# Nanobody substitutions against a Bdellovibrionales acylphosphatase

Target, an acylphosphatase from Bdellovibrionales: MSLVLRHYLISGRVQGVGYRAFSQEQAESLGLKGWVRNLNSGEVEILAEGSPFALQEFEKALKEGPASSQVDGLKFVDLSDPMELSGFEVIENGEEPWRKDSFV

Starting nanobody, numbered sequentially along the chain: EVQLVESGGGLVQPGGSLRLSCVGSGRTLSDYIVGWYRQAPGQEPEFLARIILTGRTFYADSVKGRFTISRDLAKSTVYLQMDYLKPEDTAVYYCNAFALFEDDEAWGQGTQVTVSS

Modelled complex:
């Protein structure tokens, strides 16, 4: 199966503007699994898993953002080996960007 | 593979209504997320509405309150009811279907909607 696990950092006026709730709704509509959070440095961080088509559509929505946002940058990397994730959740703020090796 | 055919487009006056149909074949639509997009000349495609496997629906802000997506799985058909149409709704309308856990995704050929006074 062709699932992709993708890690995003979104910069701009993206905190305090409903961006996380917007991201969750978009991800649910596309069948994506993962999570979204604010970073204390000001970015929004997303881990999302799904089909390449779903992720492409998600990225279009993320670049637009909700009406009160301004997206200045969207960077992503693909991670090896998909993870078994359930749902798409808004999670607690983070200090540093998530790293896959922090699980071990 | 799923195949999709749209119908129901045409010429309509401002304030009018149309119902588009998207008929799936080859596979049943019960395993697919199905959506509607539109594209005006010189523009990128715009997402309009989506219905997911549970029947839950999602809409772009530009069409909320005017457009309604629905489905009839027994007929393998997804509908887009479009009300209070405006000249800005003039575009080619496409349906799209994709499976969550298979590499199976399709677009219809498109149906023209023209809203003109």
């Amino acid at each position: 199966m062709s699932l992709v696990l993708r890690h995003y950092l979104i910069s701009g006026r993206v905190q305090g503007v409903g961006y996380r709730a917007f991201s969750q709704e978009q991800a649910e509509s596309l069948g994506l699994k993962g999570w979204v959070r604010n970073l204390n440095s000001g970015e929004v961080e997303i881990l999302a898993e799904g089909s390449p088509f779903a992720l492409q559509e998600f990225e279009k929505a993320l670049k637009e953002g909700p009406a009160s946002s301004q997206v200045d940058g969207l960077k992503f990397v693909d991670l090896s080996d998909p993870m078994e994730l359930s749902g798409f959740e808004v999670i607690e703020n983070g200090e540093e960007p998530w790293r896959k090796d922090s699980f071990v | 593979e799923v195949q999709l055919v749209e119908s129901g487009g045409g010429l309509v006056q401002p304030g009018g209504s149309l119902r588009l149909s998207c008929v799936g074949s080859g596979r049943t639509l019960s395993d697919y997320i199905v959506g509607w997009y539109r594209q005006a000349p010189g523009q990128e495609p715009e997402f309009l509405a989506r219905i997911i496997l549970t029947g839950r629906t999602f809409y772009a802000d530009s069409v909320k309150g005017r457009f309604t997506i629905s489905r009839d799985l027994a007929k393998s058909t997804v509908y887009l009811q479009m009300d209070y149409l405006k000249p800005e709704d003039t575009a080619v309308y496409y349906c799209n279907a994709f499976a969550l856990f298979e590499d199976d995704e399709a677009w219809g050929q498109g149906t023209q909607v023209t809203v003109s006074s």

All structures and binding effects described here were predicted computationally, not measured.

## 1. Mutant A99S/L100A/E102A

A99S/L100A/E102A, all in the nanobody's CDR3, ranked better than the starting design and was carried forward. Leu100 had packed against target Gly31, whereas the smaller Ala100 only brushed Met1, Leu3 and Ser51. Ala102 lost the glutamate's faint contact with Met1, and position 99 had no steady partner before or after. These contacts do not explain the gain.

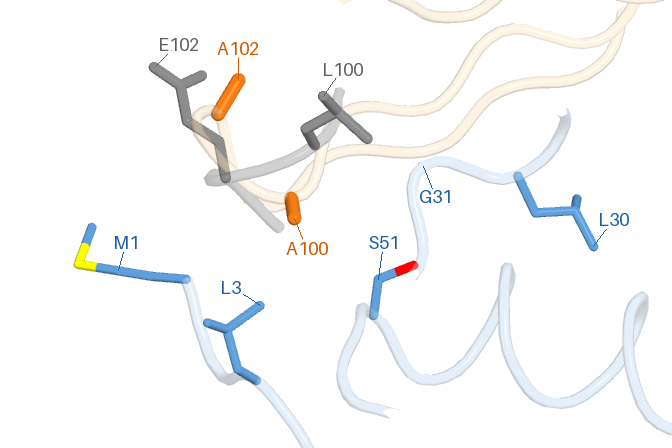
L100A and E102A near target Met1, Leu3, Leu30, Gly31 and Ser51, with old side chains in gray, new ones in orange and target residues in blue. Only one of the repeated predictions is pictured each time, with dashes for its possible hydrogen bonds; the text counts only contacts that most of the models share.

## 2. Mutant E105V

E105V in CDR3 was predicted to strengthen binding, and this mutant became the best design so far. Both the old glutamate and the new valine packed against Phe53, on a target helix. A small hydrophobic side chain probably suits that aromatic ring better than a carboxylate, which is costly to shield from water.

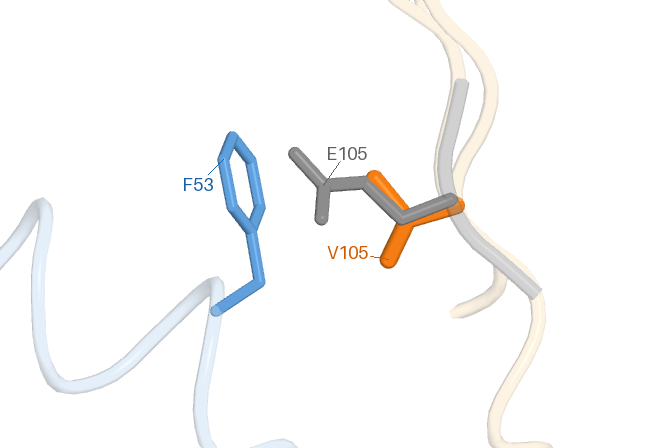
E105V beside target Phe53.

## 3. Mutant R50F/R56P/N96S

R50F/R56P/N96S scored far below the best design so far, and no reliable binding pose emerged. In CDR2, Arg50 had hydrogen-bonded to target Ser29 and packed on Ser29 and Leu30, while Arg56 had formed a salt bridge with Glu28. In CDR3, Asn96 had rested against target Phe53. Neither phenylalanine nor proline can supply the arginines' polar interactions, a plausible cause, though the three effects could not be separated.

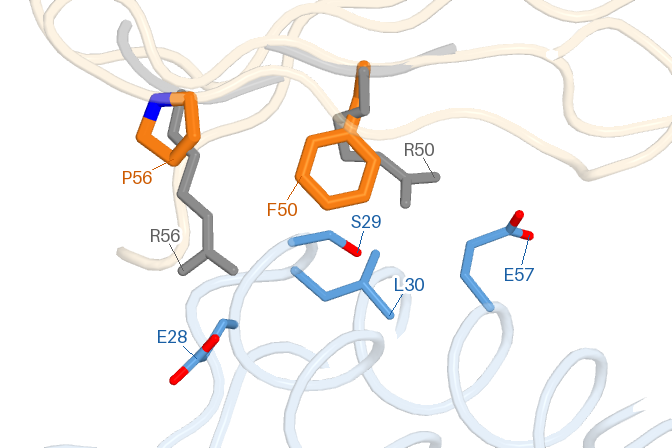
R50F and R56P overlaid on the earlier design's pose, with target Glu28, Ser29, Leu30 and Glu57.

## 4. Mutant R56V/F98W/A100L

R56V/F98W/A100L underperformed by a wide margin in silico, leaving the binding mode uncertain. Valine removed the charge that had paired with target Glu28. Tryptophan enlarged CDR3 residue 98, where phenylalanine had packed against target Leu30, Phe53 and Ala54, and leucine restored bulk where Ala100 had grazed Leu3. The lost salt bridge, a poorer fit at 98 or both may have contributed.

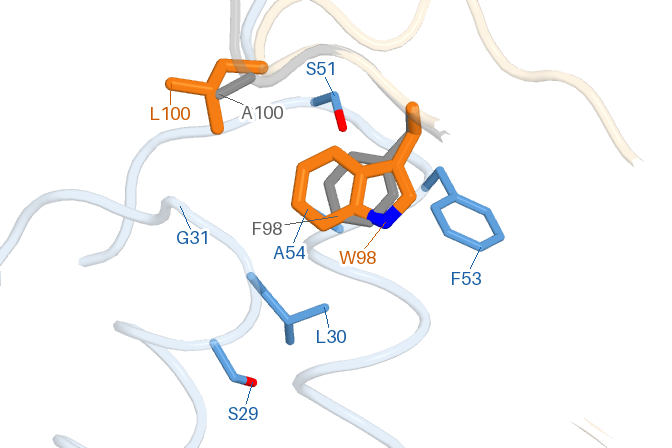
F98W and A100L superimposed on the earlier pose, among target Ser29, Leu30, Gly31, Ser51, Phe53 and Ala54.

## 5. Mutant I52V/F98E

The predicted effect of I52V/F98E was strongly negative, and the nanobody could not be placed with confidence. Valine shortened CDR2 residue Ile52, which had packed on target Ser29. Glutamate replaced the ring that had met the hydrophobic patch of target Leu30, Phe53 and Ala54. A charge on that patch seems the greater liability, although neither substitution was tested alone.

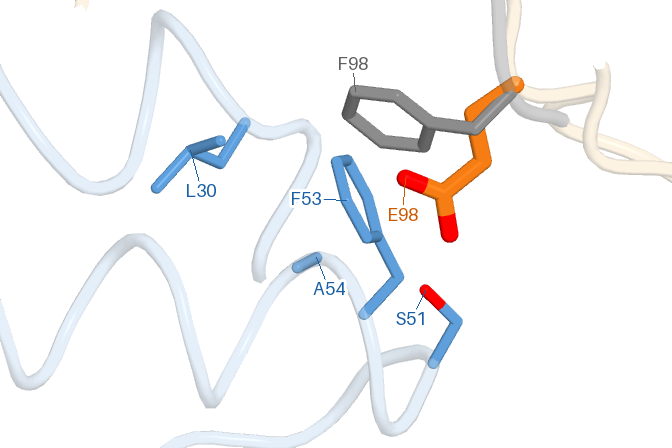
F98E placed on the earlier pose, facing target Leu30, Ser51, Phe53 and Ala54.

## 6. Mutant I33Y/R50I/I52E

I33Y/R50I/I52E ranked far worse and yielded no trustworthy pose. Ile33 in CDR1 had packed on target Leu30, and Arg50 and Ile52 had both met Ser29. The mutant added bulk at 33, removed the hydrogen-bond donor at 50 and introduced an acid near a helix already carrying Glu25 and Glu28. Any of these could have disturbed the fit.

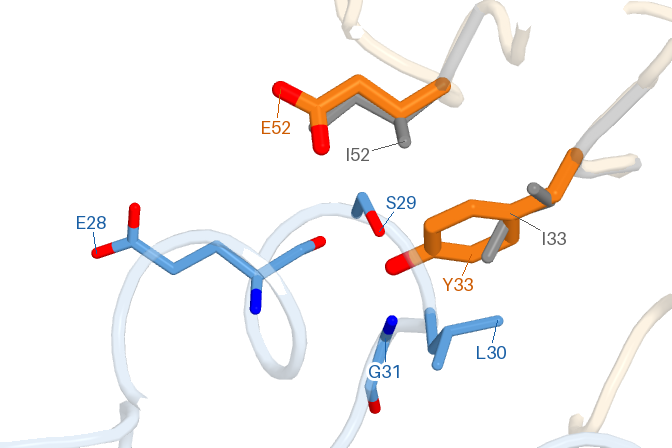
I33Y and I52E overlaid on the earlier pose, next to target Glu28, Ser29, Leu30 and Gly31.

## 7. Mutant V34T/A102Q

V34T/A102Q outperformed the best design so far in silico and took its place. CDR1 residue 34 made no steady target contact as either valine or threonine. Unlike the alanine before it, Gln102 lightly touched target Met1 and Ser51, and the backbone of nanobody Ser99 gained a hydrogen bond to Ser51. A better-seated CDR3 may explain the improvement, but neither substitution could be credited individually.

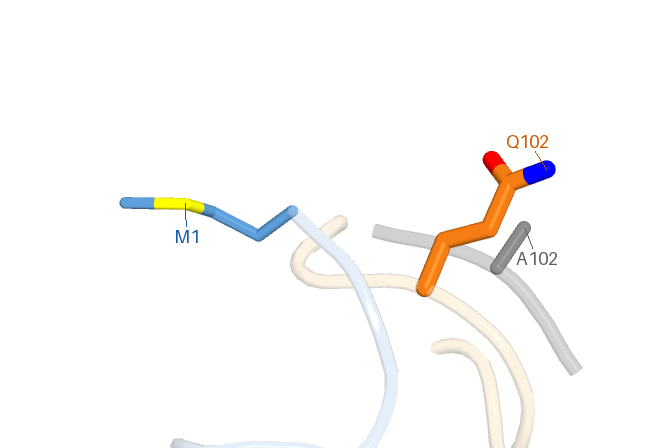
A102Q near target Met1.

## 8. Mutant F98L/D103V

F98L/D103V was predicted to weaken binding severely, with no dependable model of the complex. Phe98 had spanned target Leu30, Phe53 and Ala54, and Asp103, also in CDR3, had packed against Met1 and Pro52. Leucine is hydrophobic but lacks the ring's broad face, and valine lacks aspartate's polarity. The combination may have loosened the loop at both sites.

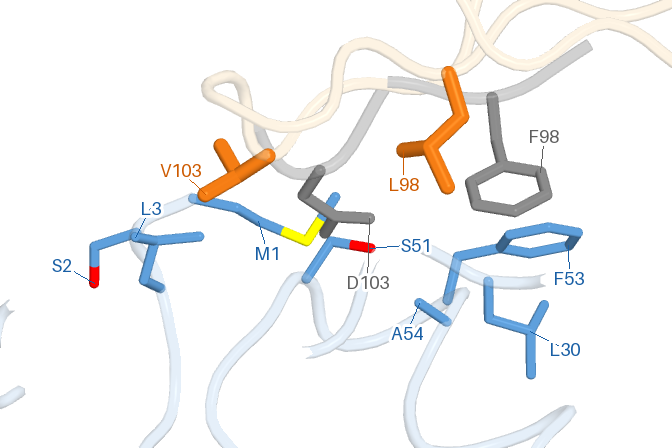
F98L and D103V with target Met1, Ser2, Leu3, Leu30, Ser51, Phe53 and Ala54.

## 9. Mutant R56Y/Q102Y

R56Y/Q102Y scored well below the best design so far. Neither tyrosine made steady target contact, so the salt bridge to Glu28 and the light touches on Met1 and Ser51 disappeared. The nanobody also lost the Ser99 backbone hydrogen bond to Ser51 and the packing of Asp103 on Pro52. Like the proline and valine results, this suggested a need for positive charge at 56, though the CDR3 losses may also have mattered.

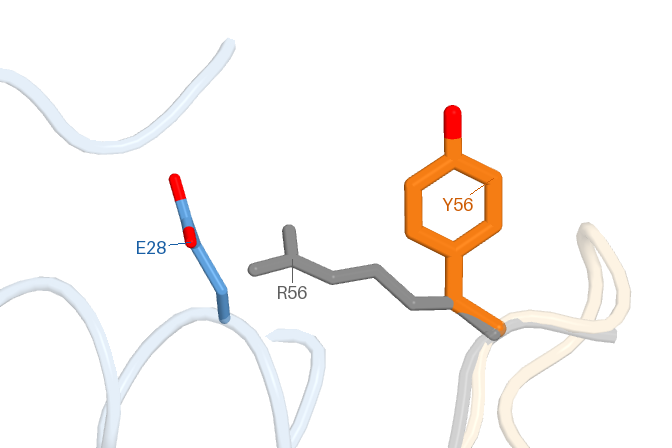
R56Y opposite target Glu28.

## 10. Mutant I52R/S99Q/F101I

For I52R/S99Q/F101I the predicted effect was sharply negative, and the pose was unresolved. Ile52 had packed on target Ser29, Ser99 had bonded to Ser51 through its backbone, and CDR3 residue Phe101 had skimmed Leu3. Arginine might seem suited to the acidic helix, but its length may fit poorly beside Ser29, and the CDR3 substitutions could equally have been responsible.

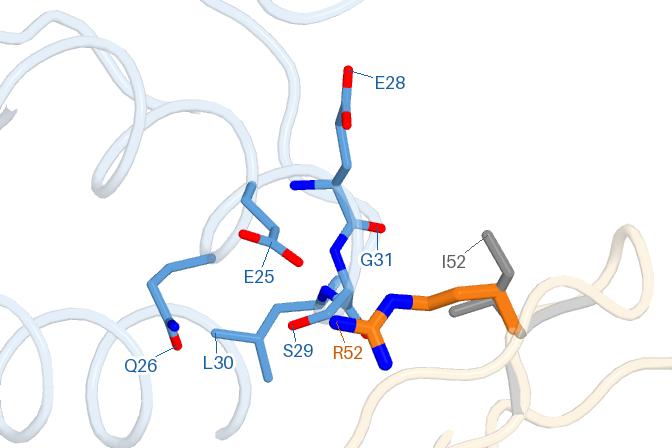
I52R superimposed on the earlier pose, alongside target Glu25, Gln26, Glu28, Ser29, Leu30 and Gly31.

## 11. Mutant I33A/F101L

I33A/F101L ranked worse than the best design so far. Ala33 no longer reached target Leu30, and Leu101 lost the faint contact with Leu3. Nanobody Arg50 also stopped packing on Ser29 and Leu30, and Phe98 on Ala54. These wider losses suggested that Ile33 helps seat its neighbors, although the change at 101 may have shared the cost.

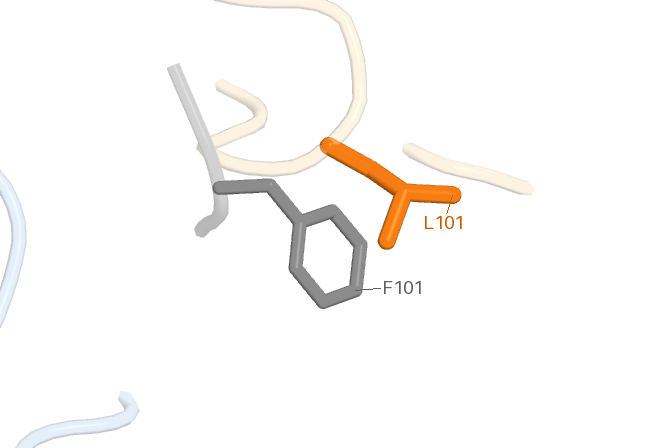
F101L with the previous nanobody overlaid on the new pose, and no target residue near enough to be drawn.

## 12. Mutant D103I

D103I on its own underperformed in silico. Isoleucine packed against target Met1 and Pro52 just as aspartate had, but Arg50 lost its packing on target Ser29 and the Ser99 backbone lost its hydrogen bond to Ser51. The cost therefore appeared indirect. Aspartate may support a CDR3 shape that branched hydrophobic residues do not, which would also fit the earlier mutant containing D103V.

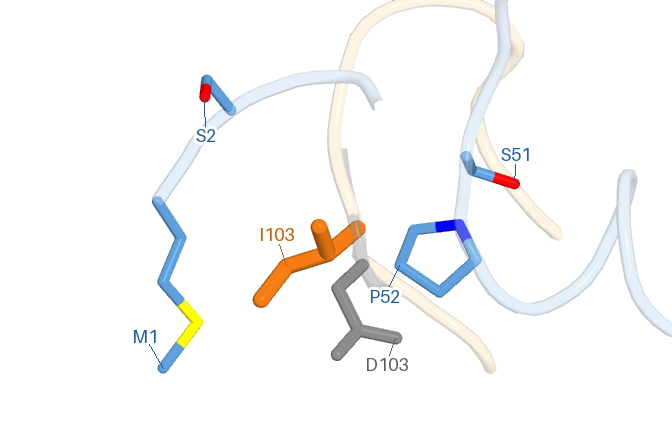
D103I beside target Met1, Ser2, Ser51 and Pro52.

## 13. Mutant F58Y/F98W/S99I

F58Y/F98W/S99I was predicted to weaken binding greatly. In CDR2, Phe58 had packed on target Glu25, Glu28 and Ser29, and tyrosine kept all but Glu28. Trp98 retained the phenylalanine's partners, while Ile99 lost the backbone hydrogen bond to Ser51. Nanobody Arg50 gained a salt bridge with target Glu57, but Ile33, Asn96 and Asp103 came away from Leu30, Phe53 and Pro52, respectively. The bulkier residues may have shifted the interface at a cost the new salt bridge could not repay.

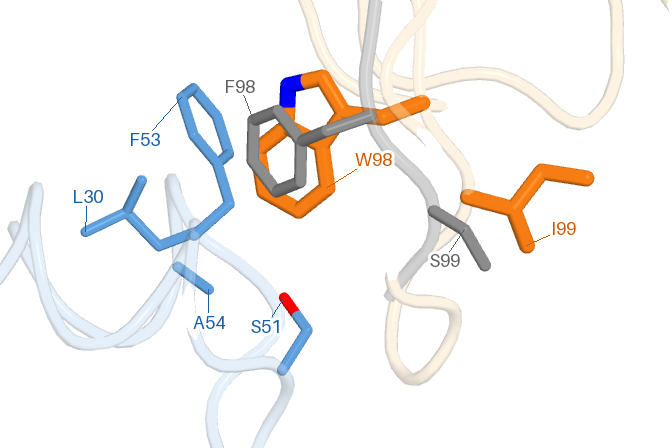
F98W and S99I with target Leu30, Ser51, Phe53 and Ala54.

## 14. Mutant F58W/F98L/F101M

F58W/F98L/F101M scored below the best design so far. Trp58 hydrogen-bonded to target Glu25, including its backbone, and still packed on Glu28 and Ser29. Met101 grazed Leu3 as phenylalanine had, while nanobody Gln102 gained packing on Leu3 and hydrogen bonds to the backbones of Leu30 and Ser51. However, Leu98 kept only Phe53 of its former partners, and both the Ser99 bond to Ser51 and the Asp103 packing on Pro52 vanished. The added hydrogen bonds apparently did not offset these losses.

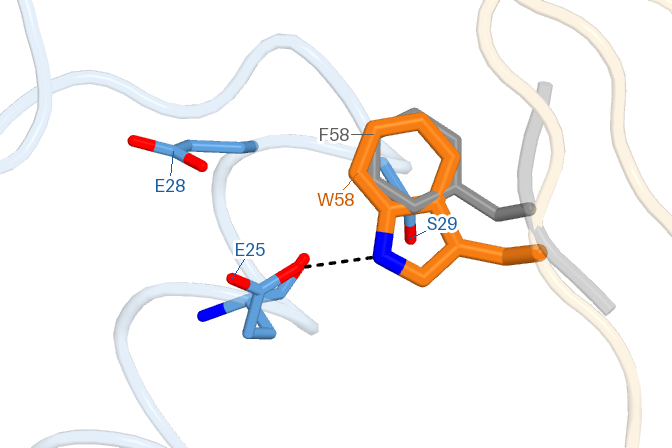
F58W against target Glu25, Glu28 and Ser29.

## 15. Mutant D31S/F101Y

D31S/F101Y ranked better and became the best design so far. CDR1 residue 31 had no steady target contact before or after. Tyr101 lightly touched target Ser2 and Ser51 as well as Leu3, which phenylalanine had already brushed. Its hydroxyl may suit these polar neighbors, or removing an acid may help near an acidic surface, but such faint contacts left the cause open.

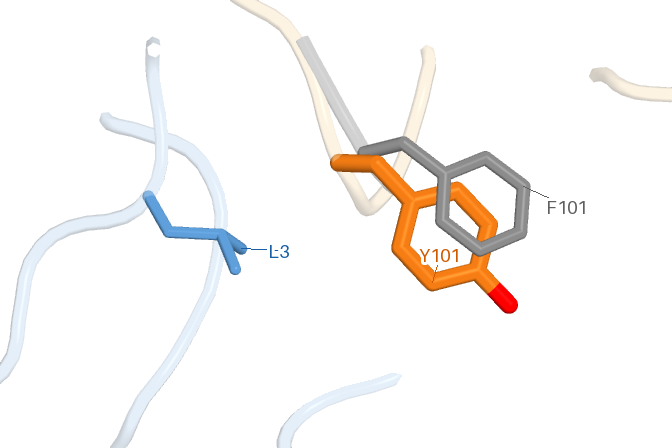
F101Y near target Leu3.

## 16. Mutant R50Q/F98L

R50Q/F98L fell far below the best design so far in the ranking and gave no credible pose. Glutamine can donate hydrogen bonds, but it lacks the charge and reach of the arginine that had engaged target Ser29 and Leu30. Leucine again replaced the ring covering target Leu30, Phe53 and Ala54. Weakening two residues that converge on Leu30 may explain the large drop.

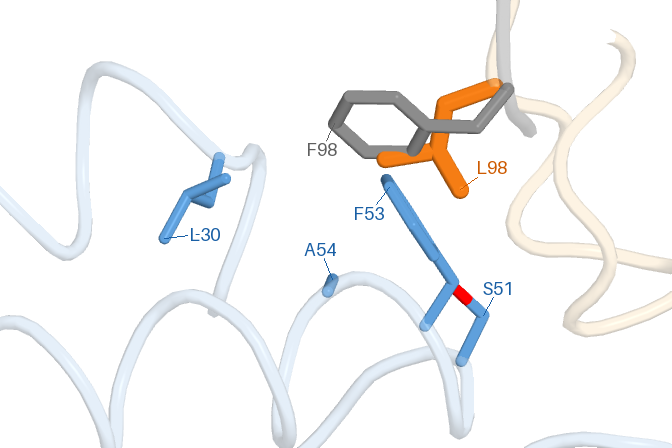
F98L overlaid on the earlier pose, with target Leu30, Ser51, Phe53 and Ala54.

## The resulting design

The best design overall was mutant 15, carrying D31S/V34T/A99S/L100A/F101Y/E102Q/E105V. It ranked far better than the start, and its interface was predicted with confidence.

Final nanobody: EVQLVESGGGLVQPGGSLRLSCVGSGRTLSSYITGWYRQAPGQEPEFLARIILTGRTFYADSVKGRFTISRDLAKSTVYLQMDYLKPEDTAVYYCNAFSAYQDDVAWGQGTQVTVSS

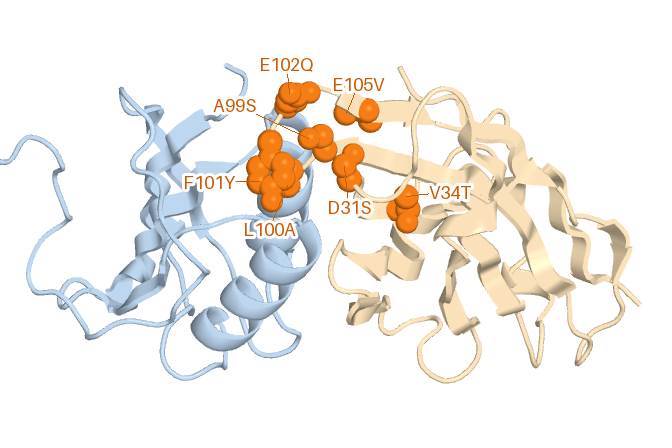
The final complex, with the target in pale blue, the nanobody in pale orange and side chains that differ from the start as orange spheres.

## What the predictions favor against this target

Along the target helix from Glu25 to Leu30, the predictions favored the nanobody's original residues: Arg56 for a salt bridge with Glu28, Arg50 for a hydrogen bond to Ser29, aromatic Phe58 across Glu25, Glu28 and Ser29, and mid-sized hydrophobic Ile52 and Ile33 against Ser29 and Leu30, respectively. Every mutant altering these ranked lower, though always with other substitutions present.

At the hydrophobic patch of target Leu30, Phe53 and Ala54, the preferred nanobody residue was Phe98. Asn96, Val105 and framework Trp107 also packed on Phe53, and valine in place of glutamate at 105 was the only gain traced to a single substitution. Framework Tyr37, never varied, hydrogen-bonded to target Glu57.

Near target Ser51, the favored CDR3 had small residues at 99 and 100, both hydrogen-bonding to Ser51 through their backbones in the final model, with Ala100 also packing on Gly31. Tyr101 and Gln102 arrived in improved mutants, and Asp103 packed on target Pro52.

The predictions argued against removing either arginine, replacing Phe98 with a smaller, larger or charged residue, adding bulk at 99, or putting a branched hydrophobic residue at 103. Mutants that gained polar contacts while losing established packing still ranked worse.